The target was the molybdenum-pterin-binding protein MopB from Neisseriaceae.

Target sequence: MKTSARNRFGGIIQDVQTLNGVCEVTVQCGDTTIISQISPQAQARLQPKVGSGAVVMVKAPFIILMTEIEPLRLSAENVLHGTVVRLEKGAVNHTVMLELFDGLTVTATITLHSSENLDIHIGQKMAAVFNAANTILGVM

Starting nanobody, numbered sequentially along the chain: QVQLVESGGGLVQAEGSLRLSCLVSGDYDPDDSKGWYRQAPGKQREFVARIGYSGRLYYADSVRGRFTISKDNSKKTLYLQMGSLQPEDTAVYYCRLAGNFAYWGQGTQVTVSS

The predicted pose of the binder on its target:
Amino acid sequence: MKTSARNRFGGIIQDVQTLNGVCEVTVQCGDTTIISQISPQAQARLQPKVGSGAVVMVKAPFIILMTEIEPLRLSAENVLHGTVVRLEKGAVNHTVMLELFDGLTVTATITLHSSENLDIHIGQKMAAVFNAANTILGVM
Amino acid sequence: QVQLVESGGGLVQAEGSLRLSCLVSGDYDPDDSKGWYRQAPGKQREFVARIGYSGRLYYADSVRGRFTISKDNSKKTLYLQMGSLQPEDTAVYYCRLAGNFAYWGQGTQVTVSS
């Protein structure tokens, strides 16, 4: 599989829950869990099952980078803590790669202004935040 | 597609040493994190050691000071030098490559006799 999405979290489906017309699929990617939200129509078409392989995709611009979140609580289902290990500086956008504790990486694309406001640098601890609704689930 | 093949496992007496190797093939970023996990019978797979994207080394407390992780990018190989082995180190050892996707090897058995 090839894709323009820089974030491709491959793993095993650990849970499928449907409540009030919303299906949430939890994918265990190593020591990291990722939650994807799919429509009832997608659920019927894909029939995701616990124990099956899956990939959760999310585009780099959809990743919000945050620091100093506490005591704020977030509605986002995916809050991934990591350390900046690569920073690619473009004229308009910066591409920031975080490494999670288990070695998985998450890539965000943010504006130059946002990068400067956050004072982003190699070794900085940050969170990558994104909604389950902004992901695409692929099943095996 | 990425493949990981472990080698170097075997039977060794307590206080002995082994060196595990993991050959990584396929299309991957050489800087992606690489590491070793192990699973003893009846237990969950546990972290042993990892080389992070920046080259920083991480070790589980139970192996710190006894095991050394290293890599040779020109040979596409990850190593685990295991010293001062104890029966509690008996497990299947798995190589792992982690980037935006994680790959696992099939594992190599290490058995430490008392």

All structures and binding outcomes here were computed, and none was measured.

The first mutant changed binder serine 54 to valine and arginine 56 to threonine, at CDR2 positions with no steady hold on the target. With these swaps in the binder, predicted binding improved, and the mutant became the template. Val54 packed against target Val85 while Thr56 remained free, suggesting a gain from hydrophobic contact, though neither swap was tested alone.

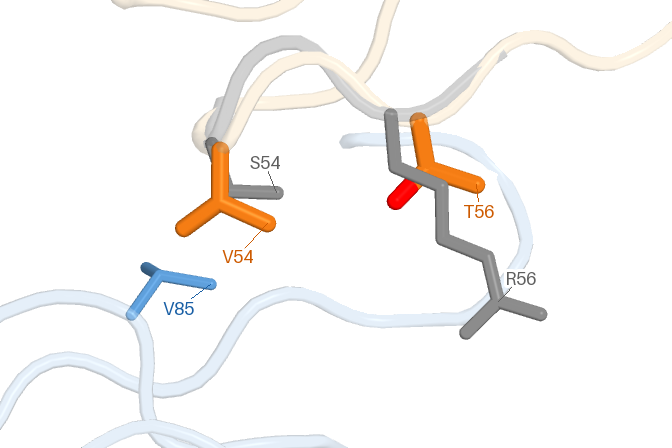
Serine 54 to valine and arginine 56 to threonine with target Val85, showing old side chains in gray, new ones in orange and target residues in blue. These views use one predicted model apiece and draw its polar contacts as dashes; the text goes by what most predictions agree on, which may be fewer bonds.

Binder glycine 52 to leucine was paired with arginine 96 to methionine. Gly52 had grazed target Glu99, and Arg96, in CDR3, had hydrogen-bonded to the backbone of target Asp102. Introducing the pair lowered predicted binding. Leu52 packed on Glu99, but binder Arg50 lost its salt bridge there, and Met96 only brushed Asp102. Both swaps may have left acidic groups poorly partnered.

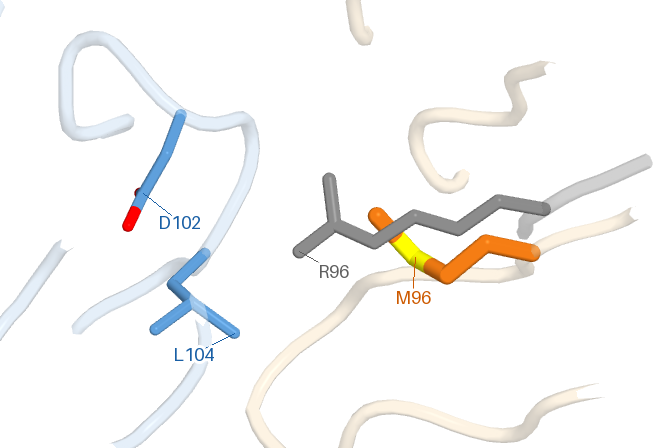
Arginine 96 to methionine, with target Asp102 and Leu104.

Next came binder arginine 50 to aspartate, tyrosine 53 to histidine and phenylalanine 101 to methionine. Arg50 had bridged to target Glu99, bonded to the target Phe101 backbone and packed on Asp102 and Gly103. Tyr53 had covered target Val85, Arg86 and Met97, and binder Phe101 had rested on target Arg8 and Gly10. The modelled complex was likely far looser than the template's. No reliable pose emerged; repulsion between Asp50 and the target's acids was one plausible cause.

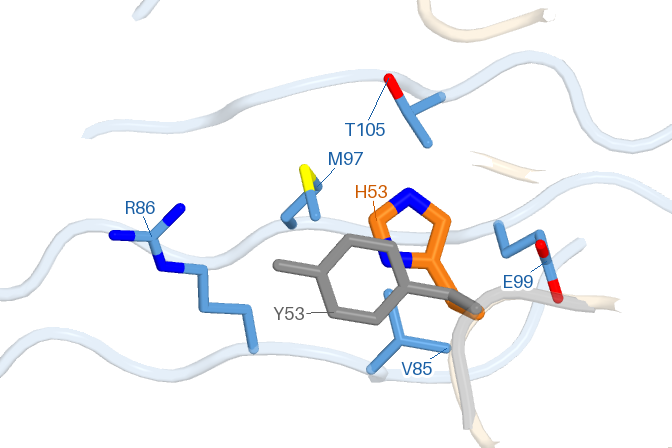
Tyrosine 53 to histidine laid onto the template's pose, with target Val85, Arg86, Met97 and Glu99.

Binder glycine 52 to asparagine and alanine 102 to valine replaced small residues that had only skimmed target Glu99 and Leu104, respectively. When they were introduced, predicted binding weakened greatly. The binder could not be placed with confidence, and such faint original contacts did not explain why.

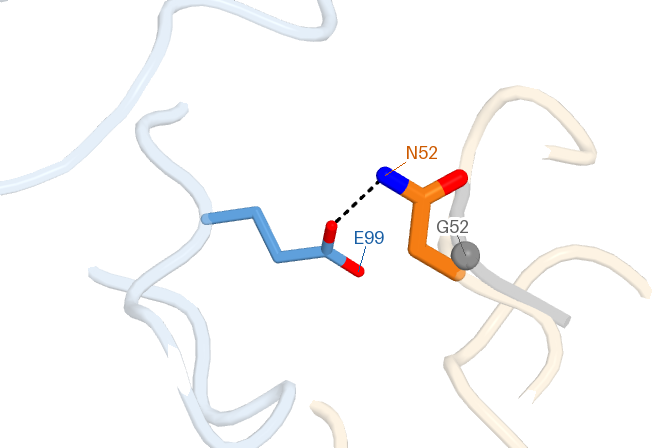
Glycine 52 to asparagine, with target Glu99.

Binder tyrosine 53 to phenylalanine accompanied glycine 99 to aspartate. Tyr53 had lain on the target's Val85 patch and bonded through its backbone to Glu99, while Gly99 had hydrogen-bonded to target Thr105. Introducing these swaps sharply lowered predicted binding. The pose was uncertain, perhaps because a charged side chain fitted poorly where the backbones met.

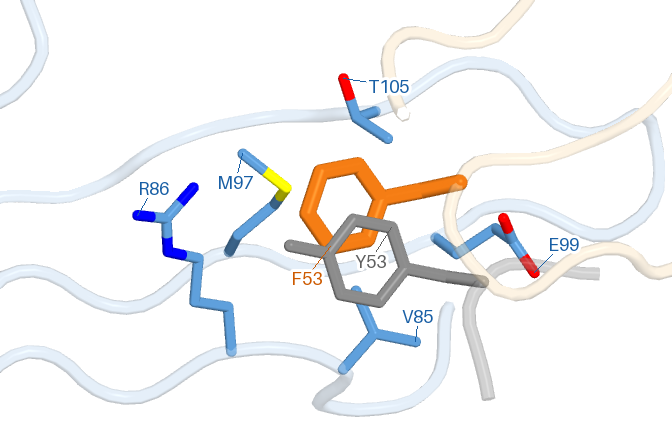
Tyrosine 53 to phenylalanine, with target Val85, Arg86, Met97 and Glu99.

Binder tyrosine 53 to valine, at that same patch, was combined with alanine 102 to isoleucine, at the edge of target Leu104. This complex was predicted to be tighter, and the mutant became the template. Val53 packed on target Val85 and Glu99 and kept the backbone bond, Ile102 reached Leu104, and binder Asp31 gained a salt bridge with target Arg86. The aromatic ring appeared dispensable, and the added hydrophobic contact at Leu104 may have helped.

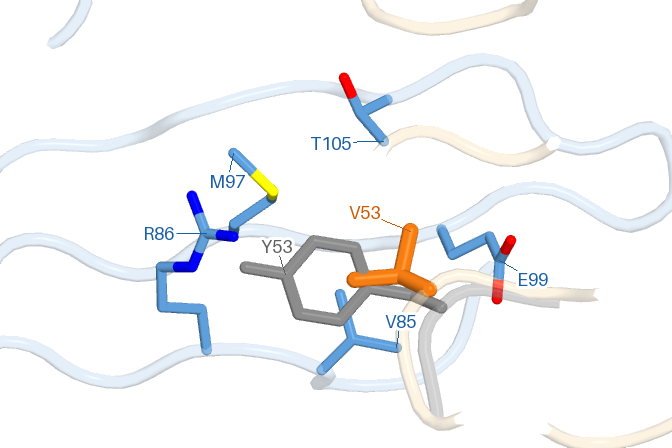
Tyrosine 53 to valine, with target Val85, Arg86, Met97 and Glu99.

Binder alanine 98 to leucine and phenylalanine 101 to glutamine altered residues that had rested on target Gly103 and Gly10, respectively. With both in place, predicted binding fell steeply. No dependable pose was found. Glycine leaves a strand's backbone exposed, and a flexible amide probably covered Gly10 less well than a flat ring.

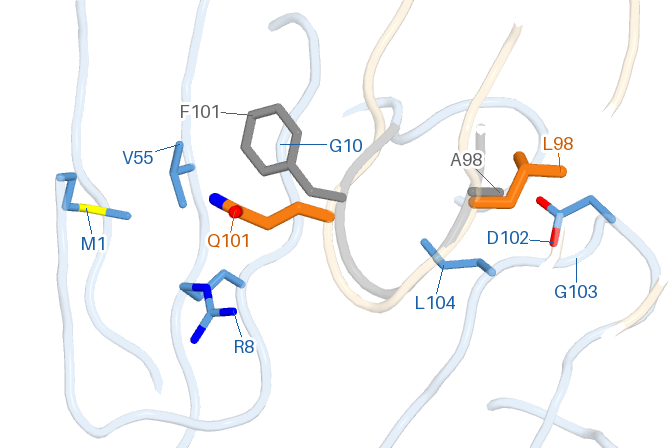
Phenylalanine 101 to glutamine and alanine 98 to leucine, with target Arg8, Gly10, Gly103 and Leu104.

The next swaps were binder glycine 99 to threonine, at the hydrogen bonds to target Thr105, and isoleucine 102 to glutamate, at the contact with target Leu104. Introducing them reduced predicted binding. Thr99 retained only the backbone-to-backbone bond, and Glu102 moved to target Gly30. Although binder Ala98 now met Leu104, a carboxylate was probably a poor substitute for isoleucine there.

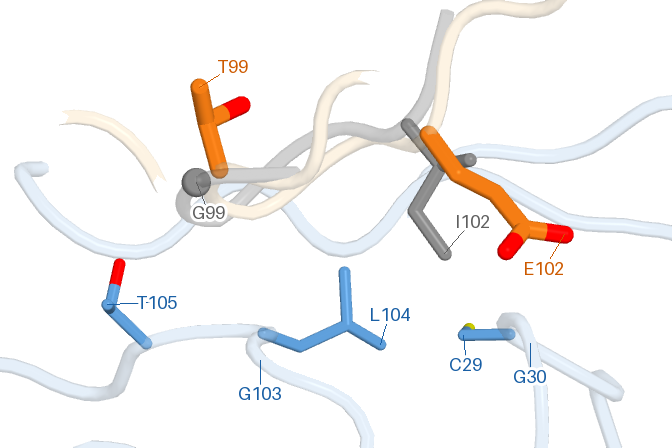
Glycine 99 to threonine and isoleucine 102 to glutamate, with target Gly30, Leu104 and Thr105.

Binder glycine 52 to aspartate and phenylalanine 101 to aspartate changed residues lying near target Glu99 and on target Gly10, respectively. The predicted complex was much looser than the template's. It had no trustworthy pose, plausibly because Asp52 faced a like charge and Asp101 offered no ring to cover the strand.

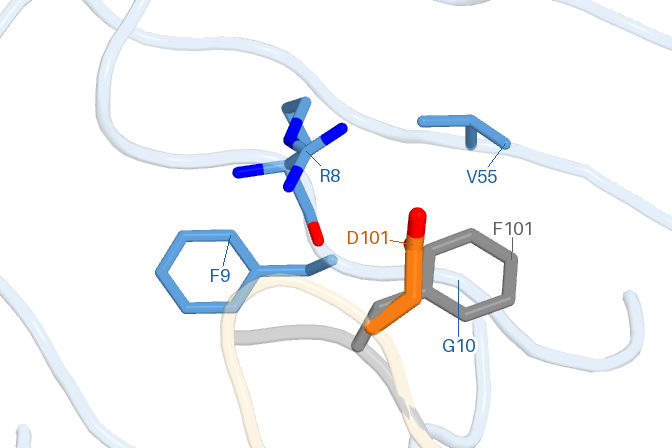
Phenylalanine 101 to aspartate laid onto the template's pose, with target Arg8, Phe9, Gly10 and Val55.

Binder arginine 50 to glycine, valine 53 to phenylalanine and alanine 98 to glutamate followed. Arg50 had paired with target Glu99, Val53 had touched Val85 and Glu99, and Ala98 had sat on Gly103. Once these swaps were made, predicted binding weakened severely. The placement was unresolved; removing a positive charge and adding a negative one likely suited this acidic stretch badly.

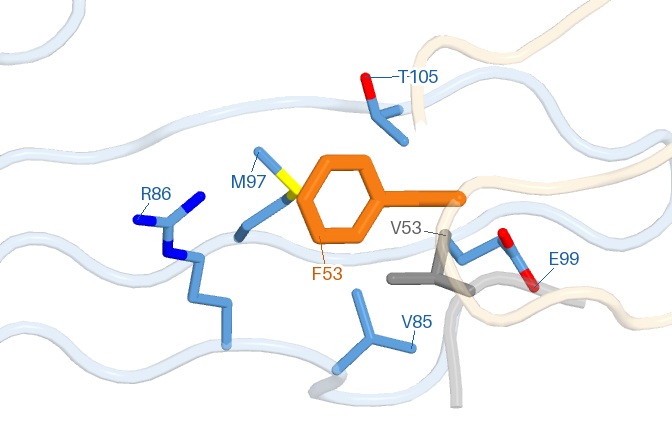
Valine 53 to phenylalanine, with target Val85, Arg86, Met97 and Glu99.

Binder arginine 96 to leucine was joined by glycine 99 to threonine. Arg96 had held target Asp102 by a salt bridge and a hydrogen bond, and Gly99 had bonded to target Thr105. Introducing the pair lowered predicted binding. Thr99 preserved those bonds, but Leu96 scarcely reached Asp102, making the missing charge the likelier cause. Binder Tyr37 gained contact with target Asp31, while binder Asp31 and Ser33 let go of target Arg86 and Gly103.

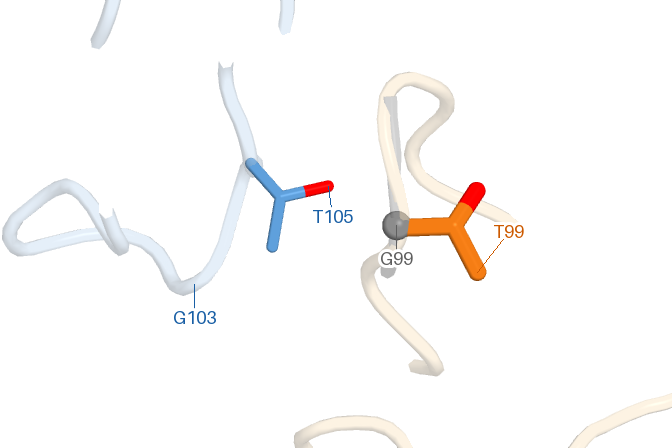
Glycine 99 to threonine, with target Gly103 and Thr105.

Another mutant carried binder aspartate 29 to glutamate, alanine 98 to arginine and asparagine 100 to valine. Asp29 had formed a salt bridge with target Arg86, Ala98 had touched Gly103, and Asn100 had hydrogen-bonded to Arg6 and Thr105. Its complex was predicted to be tighter, and it became the template.

Arg98 bridged to target Asp102, bonded to the Cys29 backbone and packed on Gly103 and Leu104. Val100 packed on target Arg8 and Val55 and paired its backbone with Gly10. Binder Phe101 extended to target Gly11, Val53 shifted from target Val85 to Thr105, and framework Phe47 met target Phe101. These gains apparently outweighed the loss of binder Gly99's backbone pairing with Thr105 and of the Arg86 salt bridges, which Glu29 did not restore.

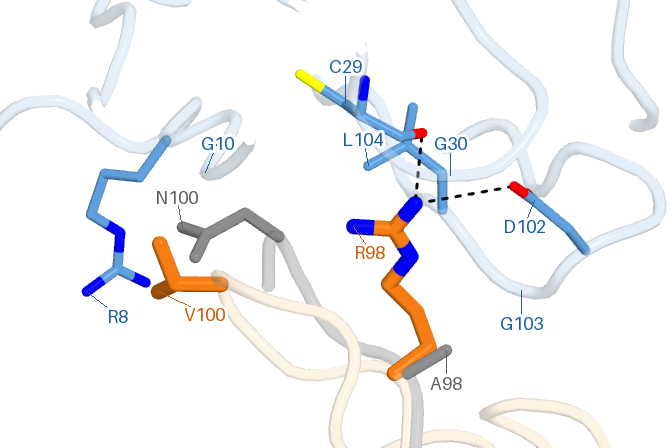
Asparagine 100 to valine and alanine 98 to arginine, with the old binder laid onto the new pose beside target Arg8, Gly10, Cys29 and Asp102.

Binder arginine 50 to tryptophan came with tyrosine 58 to phenylalanine and phenylalanine 101 to tyrosine. Arg50 had anchored target Glu99, which Tyr58 just brushed, and binder Phe101 had covered target Gly10, Gly11, Ala54 and Val55. With these swaps, predicted binding dropped heavily. Trp50 only grazed target Asp102, Phe58 made no lasting contact, and Tyr101 lost Ala54 and Val55. Binder Arg96 also lost its salt bridge. Both the charged and hydrophobic contacts seemed to suffer, despite renewed contact with target Val85 and Arg86.

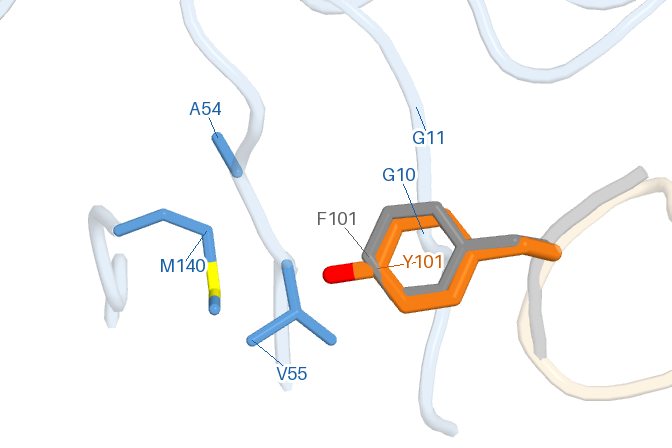
Phenylalanine 101 to tyrosine, with target Gly10, Gly11, Ala54 and Val55.

Binder arginine 50 to aspartate and arginine 98 to glycine replaced partners of target Glu99 and Asp102, respectively. Introducing them greatly reduced predicted binding. No convincing pose remained, consistent with the acidic patch needing positive charge opposite it.

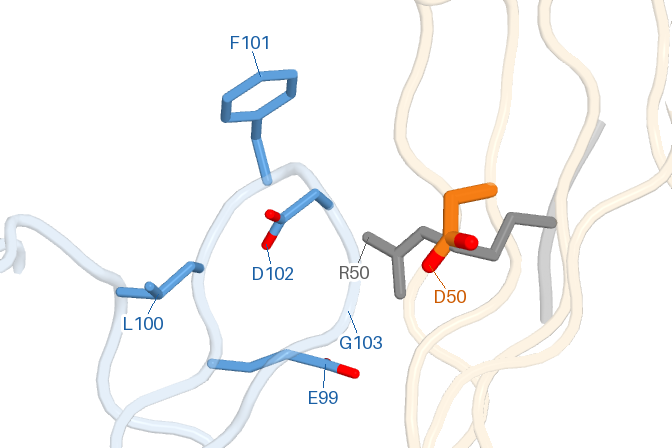
Arginine 50 to aspartate, with target Glu99, Phe101, Asp102 and Gly103.

Binder arginine 50 to histidine, arginine 96 to lysine and valine 100 to leucine were tried together. The arginines had bridged to target Glu99 and Asp102, and Val100 had packed on target Arg8 and Val55. The modelled complex was likely looser than the template's. Leu100 kept valine's contacts and added packing on Gly10, but His50 disengaged and Lys96 hardly met Asp102. Binder Phe47 and Phe101 also lost packing. Arginine's reach and broad hydrogen-bonding group may have mattered beyond its charge.

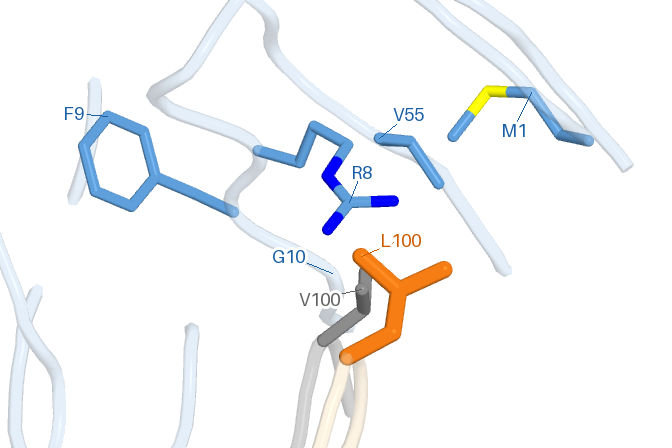
Valine 100 to leucine, with target Arg8, Gly10 and Val55.

The best design overall carried Glu29, Val53, Val54, Thr56, Arg98, Val100 and Ile102. Its predicted binding was far better than the starting nanobody's, with moderate confidence in the interface.

Final sequence: QVQLVESGGGLVQAEGSLRLSCLVSGDYEPDDSKGWYRQAPGKQREFVARIGVVGTLYYADSVRGRFTISKDNSKKTLYLQMGSLQPEDTAVYYCRLRGVFIYWGQGTQVTVSS

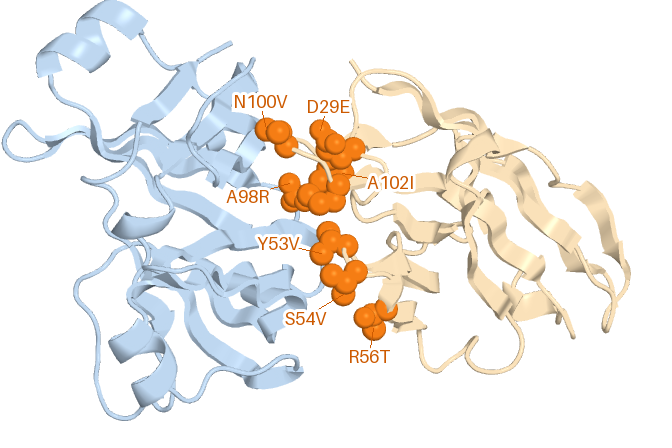
The final complex, with the target in pale blue, the binder in pale orange and side chains that differ from the start as orange spheres.

The predictions favored arginines at binder positions 50, 96 and 98, facing target Glu99 and Asp102. They also favored Val100 and Phe101 over the target surface formed by Arg8, Gly10, Gly11, Ala54 and Val55, with backbone pairing to Gly10. Aliphatic residues suited the other contacts: Val53 against target Glu99 and Thr105, Val54 against Val85, and Ile102 beside Gly30. Since swaps were always grouped, individual contributions remained inferences. Every mutant that replaced binder Arg50, Arg96, Gly52, Gly99 or Phe101 fared worse, so the predictions favored keeping those residues and avoiding new negative charge opposite the target's acidic patch.